Designing a nanobody against a Bacteroidota host attachment protein

How does a binder grip a surface that is partly oily and partly charged? This site on a host attachment protein from Bacteroidota combines a helix, rich in polar side chains, with hydrophobic residues on that helix and nearby strands. Covering nonpolar surface is generally favorable, but polar groups that lose their water need new partners.

Target sequence: MKKNIGIWIDKKKAKIVTIENDSENLKTLESNVEDFHIGGGSGTKMKGGPQDVVQDSKYLEREKHQLKDYFKDVIQEIKSADQLVIFGPAETNEKLRKELNENYQEIGSKVKGVIKADSMTDNQIIALVREYYKNNG

Starting nanobody (VHH): EVQLVESGGGLVQPGGSLRLSCAASGFTFSDRFMSWVRQAPGKGLEWVATISDDSSFIDYVDSVKGRFTISRDNAKKSLYLQMNSLRAEDTAVYYCARGFPGLSDFKYRGQGTLVTVSS

Structure prediction before any mutation:
């Protein structure tokens, strides 16, 4: 039996739906990625000095490290997939595809699509993954 | 075989309303996501709206939000599009289609129903 996985992913969480032997499982992984908003912080964009550049660079480097750790955890949960589809509102779904293509080529070769999907409930995500594999199953 | 038959199109003045219907057969309608797509003269297909199998997920292209309402009746195997506050740019052939944008190429669609919005 094929293990078909669909993942809905943004910077805060991953919802991993596994379909195997006509049963569905949902697992949630939460990320440590902090919501740093460059230019949107309280008063920091009003300063143009070198200290502001260093602080922004420091936050961006921390975010990059946090994303890498998050993707590592996600990949451990999806690496057993025979087929994989990636959903999400934007950005993070494409970043995961890029990470897979660059550093995890075996599971990356199993990605069948990267599809935009805005925020959804758990039941909606399960239904969407089920719909995908009815077309491709 | 999958069949989708659209109806309810016509000529309407700007600001008017129309209700499109779609009758489905040849598949388990209640198990599938359904969409409306449209094709303006000389243009490609544009996704308009999608509804999940149980109607719990509904989404629209930005240009129709607040004006169009997608719905379905699984017992009647029917899909609907209520179109209000119609504009000239809504003029198109409207197709009932099985699927979800980006996931489907909408190959399972009907022959379409023409909506013309003109003074």
């Amino acid at each position: 039996m094929k293990k078909n996985i669909g993942i809905w992913i943004d910077k805060k969480k991953a919802k991993i739906v596994t379909i195997e032997n006509d049963s569905e499982n949902l697992k949630t992984l939460e990320s440590n990625v902090e919501d740093f908003h460059i230019g949107g912080g309280s008063g920091t964009k009003m300063k143009g000095g070198p200290q502001d550049v260093v602080q922004d660079s420091k936050y961006l480097e921390r975010e990059k490290h946090q994303l890498k750790d998050y993707f590592k955890d996600v990949i451990q949960e999806i690496k057993s997939a025979d087929q994989l589809v990636i959903f999400g509102p934007a950005e993070t779904n494409e970043k995961l595809r890029k990470e897979l293509n660059e550093n995890y080529q075996e599971i990356g070769s199993k990605v069948k699509g990267v599809i935009k999907a805005d925020s959804m409930t758990d039941n909606q995500i399960i239904a969407l993954v089920r719909e995908y594999y009815k077309n491709n199953g | 075989e999958v069949q989708l038959v659209e109806s309810g199109g016509g000529l309407v003045q700007p600001g008017g309303s129309l209700r499109l219907s779609c009758a489905a057969s040849g598949f388990t309608f209640s198990d599938r996501f359904m969409s409306w797509v449209r094709q303006a003269p000389g243009k490609g297909l544009e996704w308009v709206a999608t509804i999940s199998d149980d109607s719990s997920f509904i989404d629209y292209v930005d240009s129709v939000k607040g004006r169009f309402t997608i719905s379905r009746d699984n017992a009647k195997k029917s899909l609907y599009l209520q179109m209000n506050s119609l504009r000239a740019e809504d003029t198109a052939v409207y197709y009932c289609a099985r699927g979800f944008p980006g996931l489907s190429d909408f190959k399972y669609r009907g022959q379409g129903t023409l909506v013309t919005v003109s003074s």

Every structure and binding effect described here is computed rather than measured. Residues are numbered sequentially along each chain, not by an antibody scheme. Mutations are always in the binder, and each variant is compared with the reference, the best design so far, which is initially the starting nanobody.

1. Q: Binder Phe33, in CDR1, rests against target Ala127, Leu128 and Glu131 and has a backbone hydrogen bond to Glu131. Could you tell me whether p.Phe33Tyr loses or gains affinity? A: It loses predicted affinity, and the reference stays. The variant has no reliable modelled placement, so its contacts are unknown. The added hydroxyl may be costly to bury against alanine and leucine.

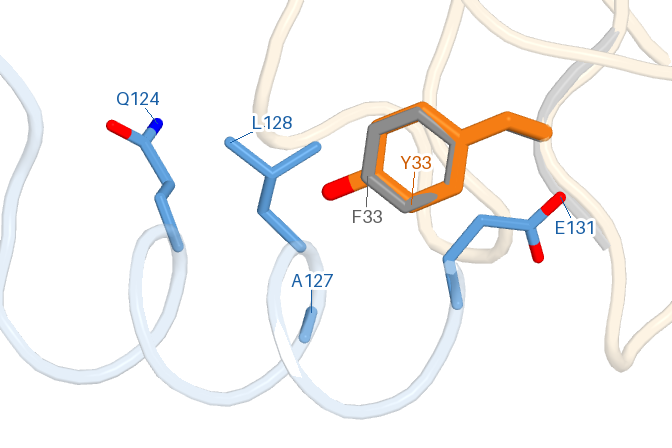
Mutation p.Phe33Tyr is overlaid on the reference pose, with the old side chain gray, the new one orange, and target Gln124, Ala127, Leu128 and Glu131 blue. Here and below, any dashes link polar atoms that lie close in one sampled model; a bond that most other predictions lack is treated as absent in the text.

2. Q: Binder Asp31, in CDR1, has a backbone hydrogen bond to target Lys134. Is binding gained or reduced with p.Asp31Tyr? A: Greatly reduced, in the prediction, with no dependable binding geometry. Tyrosine could in principle keep a backbone bond, so the cost may come from its bulk or from removing a negative charge near the lysine.

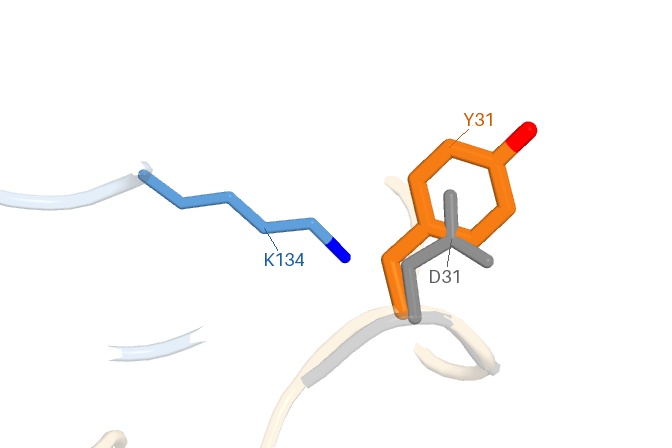
Mutation p.Asp31Tyr is overlaid on the reference pose beside target Lys134.

3. Q: Binder Phe33 lays its ring on target Ala127, Leu128 and Glu131. Can I order p.Phe33Met without worrying about losing binding? A: No, predicted binding drops sharply, and the fit becomes uncertain. Methionine is also hydrophobic, which suggests that a flexible chain cannot stand in for a flat, rigid ring here.

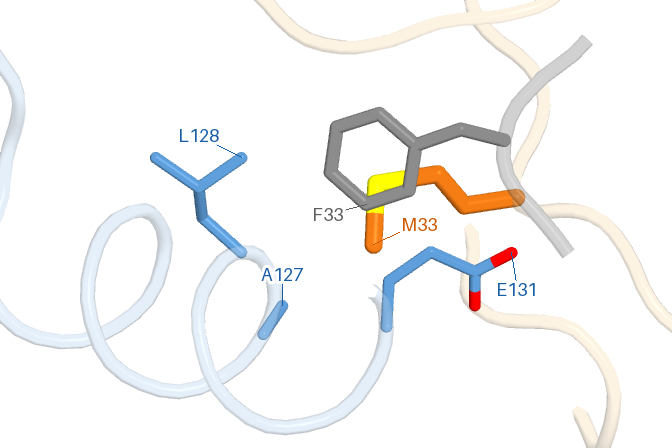
Mutation p.Phe33Met is shown with target Ala127, Leu128 and Glu131.

4. Q: Binder Gly102, in CDR3, only grazes target Ile115. Is it true that p.Gly102Tyr would leave binding unaffected? A: No, binding is expected to drop. No trustworthy complex emerges. Glycine permits backbone angles that other residues resist, and the loop may need that freedom.

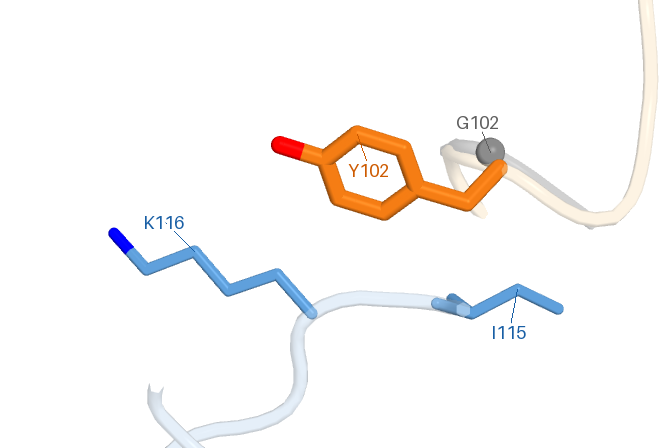
Mutation p.Gly102Tyr is overlaid on the reference pose near target Ile115 and Lys116.

5. Q: With p.Phe33His, a different aromatic ring replaces the one covering target Ala127, Leu128 and Glu131. Does this variant bind more tightly than the reference? A: No, far less tightly, as modelled, and its position is unresolved. Histidine is smaller and more polar, probably a poor match for this largely nonpolar patch.

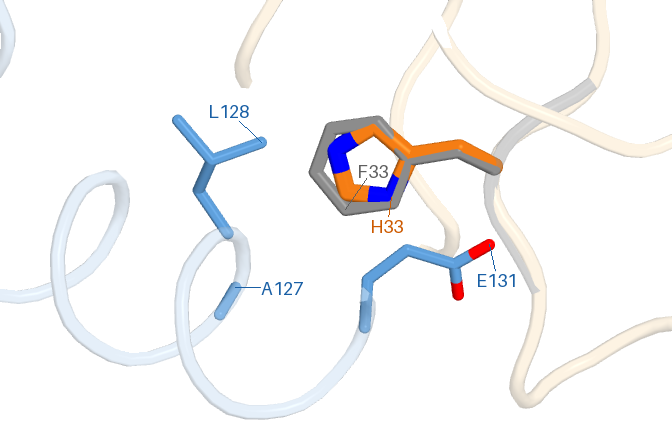
Mutation p.Phe33His is overlaid on the reference pose with target Ala127, Leu128 and Glu131.

6. Q: Binder Ser56, in CDR2, has a backbone hydrogen bond to target Gln124. Does p.Ser56Asp raise binding? A: It doesn't; it lowers predicted binding and leaves the contacts uncertain. The backbone bond alone does not explain this, though another negative charge may be unwelcome in a loop already carrying Asp53 and Asp54.

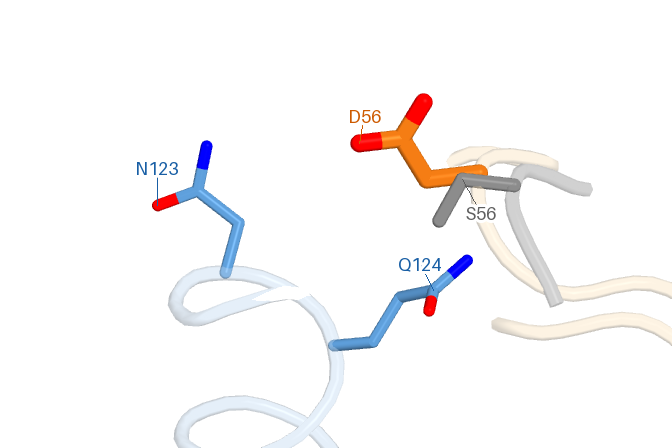
Mutation p.Ser56Asp is shown with target Asn123 and Gln124.

7. Q: Binder Phe100, in CDR3, leans on target Leu128. Would you say p.Phe100Val loses or gains affinity? A: It loses a great deal of computed affinity, with no clear docking arrangement. Short, branched valine probably cannot reach the surface that the ring covers.

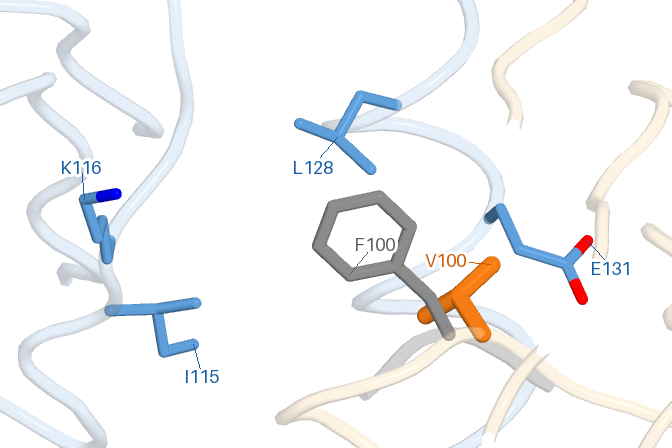
Mutation p.Phe100Val is shown with target Ile115, Lys116, Leu128 and Glu131.

8. Q: Mutation p.Phe33Asn puts an amide in place of the ring that meets target Ala127, Leu128 and Glu131. Is binding gained or reduced? A: Predicted binding is much reduced, and the variant cannot be placed reliably. Together with tyrosine, methionine and histidine, asparagine suggests that this position needs both the shape and the nonpolar character of phenylalanine.

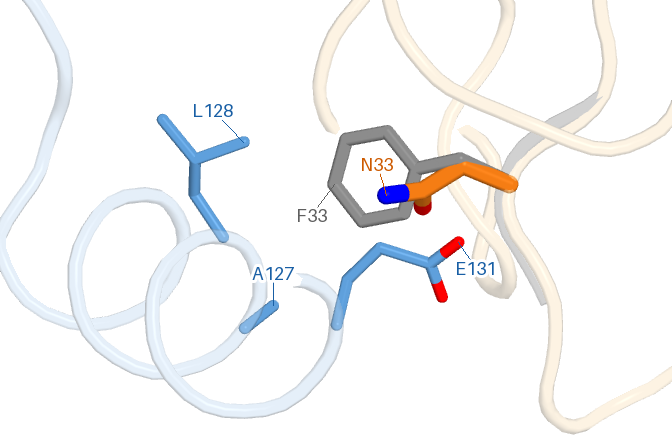
Mutation p.Phe33Asn is overlaid on the reference pose with target Ala127, Leu128 and Glu131.

9. Q: Binder Arg32, in CDR1, forms a salt bridge with target Glu131, lies against Lys134 and hydrogen-bonds to Asn135. Can I make p.Arg32Tyr without sacrificing binding? A: No, binding is predicted to fall. The new contacts are unresolved, but neutral tyrosine cannot form the salt bridge, a likely source of the loss.

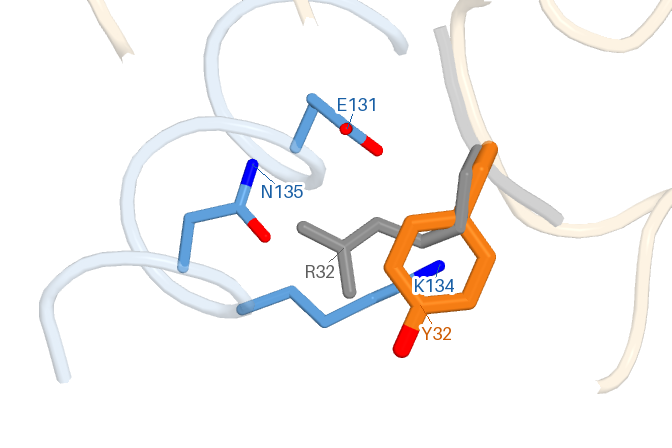
Mutation p.Arg32Tyr is shown with target Glu131, Lys134 and Asn135.

10. Q: Binder Asp53, in CDR2, makes only glancing contact with target Ala127. Would p.Asp53Asn leave binding unaffected? A: No, computed binding drops, and no convincing complex results. So faint a contact does not explain the loss; perhaps the carboxylate helps to organize the binder's own loops.

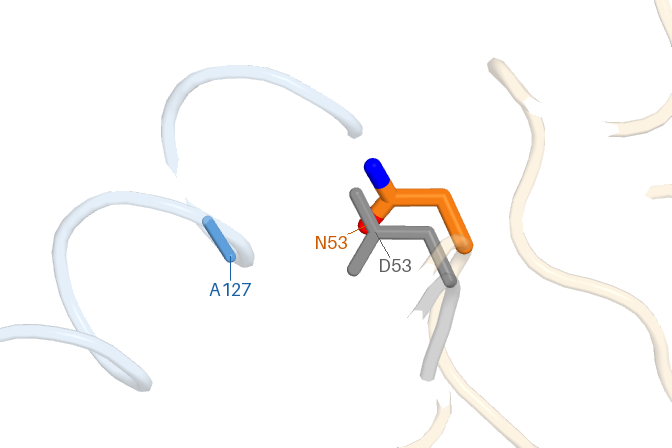
Mutation p.Asp53Asn is shown with target Ala127.

11. Q: Binder Phe57, in CDR2, nestles against target Met120 and Gln124. Does the p.Phe57Asn variant bind more tightly than the reference? A: No, much less tightly by prediction, with its orientation in doubt. Aromatic rings pair well with methionine, and a small amide probably forfeits that packing.

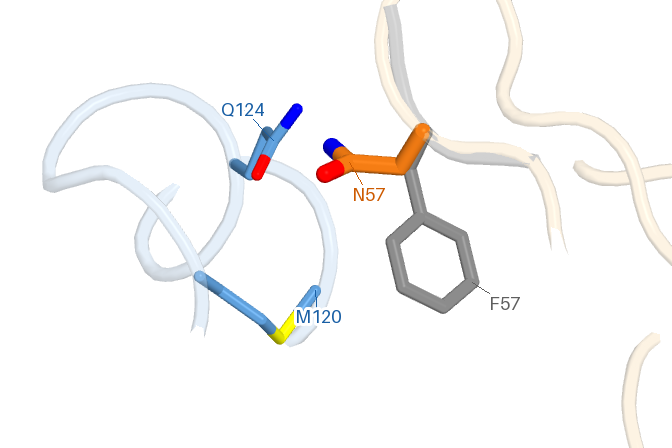
Mutation p.Phe57Asn is overlaid on the reference pose with target Met120 and Gln124.

12. Q: Binder Gly102 just brushes target Ile115. Can you say whether p.Gly102Asn raises binding? A: It doesn't; it lowers modelled binding severely, leaving no dependable structure. Asparagine fares worse than the larger tyrosine, so bulk alone is an unlikely cause. A need for glycine's backbone freedom would fit both losses.

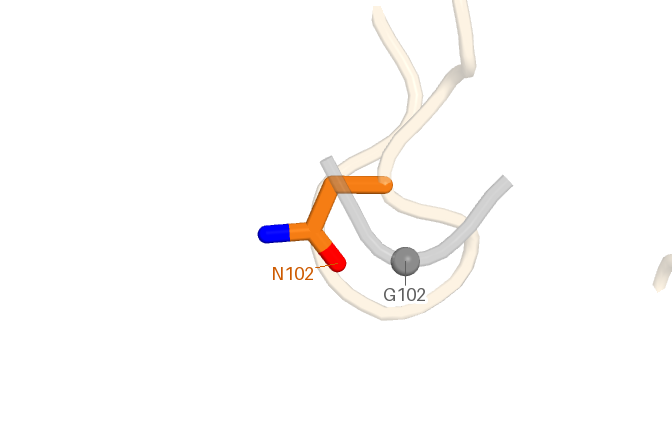
Mutation p.Gly102Asn is overlaid on the reference pose, with no target residue near enough to draw.

13. Q: Mutation p.Phe100Pro replaces the side chain resting on target Leu128. Could you tell me whether it loses or gains affinity? A: It loses heavily in predicted affinity, and its interface is undefined. Like valine, proline probably lacks the necessary reach, and it may also distort CDR3. The starting nanobody remains the reference.

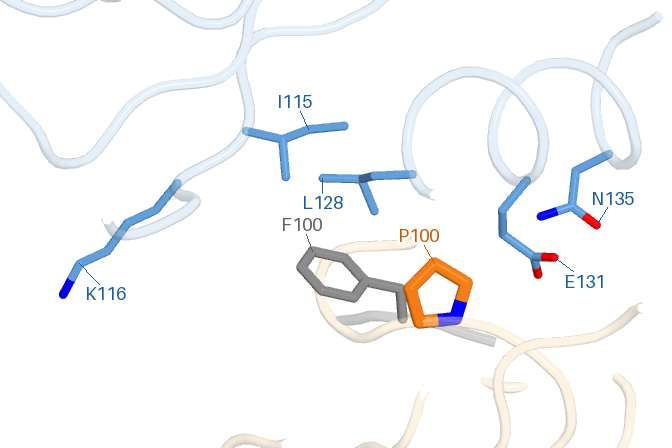
Mutation p.Phe100Pro is overlaid on the reference pose with target Ile115, Lys116, Leu128, Glu131 and Asn135.

14. Q: Binder Leu103, in CDR3, sits among target Phe87, Ile115, Glu131 and Tyr132. Is binding gained or reduced with p.Leu103Phe? A: Gained, by a large predicted margin, and this variant becomes the reference. Phe103 keeps those partners, also reaches target Leu128 and Asn135, and makes a backbone hydrogen bond to Asn135. Binder Ser104 gains a hydrogen bond to that same asparagine, while binder Arg32 loses its own and now presses against target Glu131. The larger ring probably fills the hydrophobic space between strands and helix more completely, with target Phe87 and Tyr132 as aromatic neighbors.

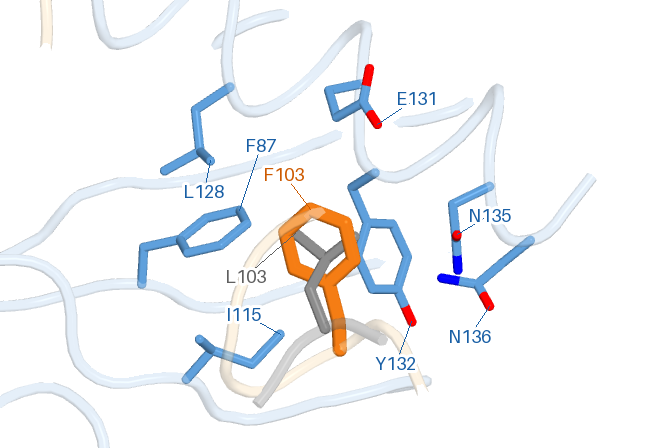
Mutation p.Leu103Phe is shown with target Phe87, Ile115, Leu128, Glu131, Tyr132, Asn135 and Asn136.

15. Q: In the reference carrying Phe103, binder Arg32 lies against target Glu131 and Lys134 and forms a salt bridge with Glu131. Can I now order p.Arg32Tyr without worrying about binding? A: No, expected binding drops steeply, with no reliable placement, so arginine stays. Tyrosine loses whether or not the arginine it replaces bonds to target Asn135, which points to the salt bridge as the likely reason.

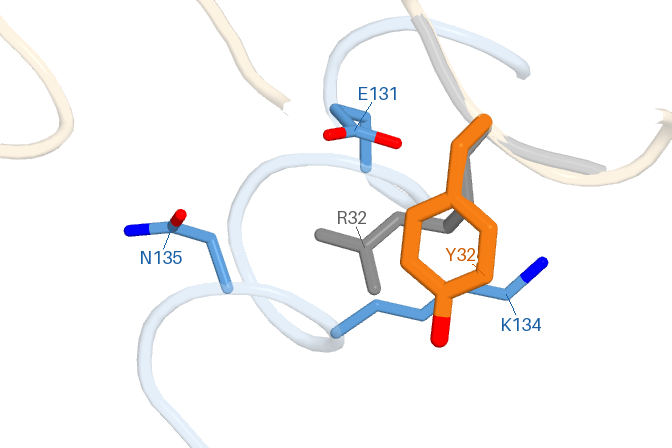
Mutation p.Arg32Tyr is overlaid on the reference pose with target Glu131, Lys134 and Asn135.

16. Q: Binder Ser104, in CDR3, hydrogen-bonds to target Asn135 in the reference. Is it true that p.Ser104Ile would leave binding unaffected? A: No, predicted binding rises, and the mutation is kept. Ile104 has no persistent target contact, and binder Phe103 gives up both its packing and its backbone bond with Asn135. Binder Phe100, however, now reaches target Ile115 and Ala117. The benefit therefore seems indirect: isoleucine may shift CDR3 toward the nonpolar surface, at the price of hydrogen bonds that water can replace.

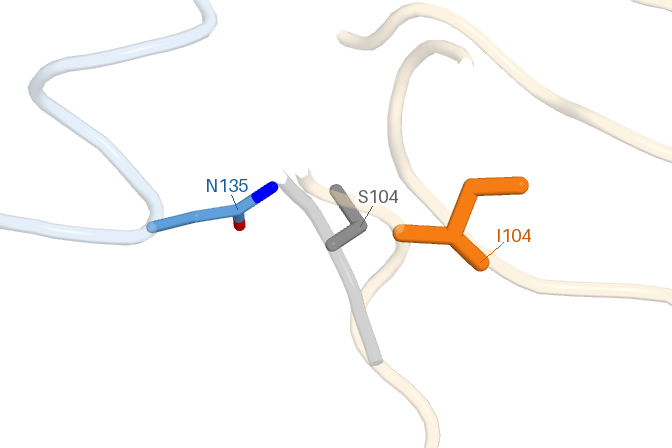
Mutation p.Ser104Ile is shown with target Asn135.

The best design overall is p.Leu103Phe + p.Ser104Ile. It is predicted to bind far better than the starting nanobody, and its interface is modelled with confidence.

Final sequence: EVQLVESGGGLVQPGGSLRLSCAASGFTFSDRFMSWVRQAPGKGLEWVATISDDSSFIDYVDSVKGRFTISRDNAKKSLYLQMNSLRAEDTAVYYCARGFPGFIDFKYRGQGTLVTVSS

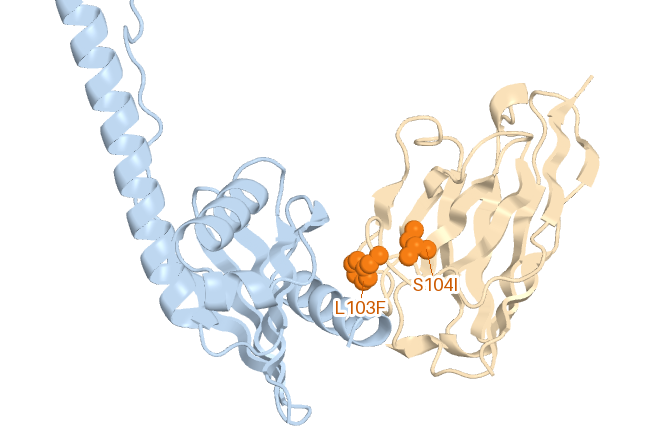
The whole final complex shows the target in pale blue and the binder in pale orange, with the side chains of p.Leu103Phe + p.Ser104Ile as orange spheres.

What does this target want from a binder? The predictions favor phenylalanine rings spread across its nonpolar surface. Binder Phe33 covers the target helix at Ala127, Leu128 and Glu131, and binder Phe57 meets target Met120 and Gln124. In CDR3, Phe100 spans target Ile115, Ala117 and Leu128, while Phe103 lodges among target Phe87, Ile115, Leu128, Glu131 and Tyr132.

Around these rings, the predictions favor positively charged binder Arg32 opposite target Glu131, and binder Asp31 and Ser56 with their backbone bonds to target Lys134 and Gln124. They also favor keeping binder Asp53 and Gly102 and choosing isoleucine over serine at 104, although these residues have little direct contact with the target. They argue against smaller or more polar replacements for binder Phe33, Phe57 and Phe100, against trading Arg32 for tyrosine, and against treating a lightly contacting position as free to change.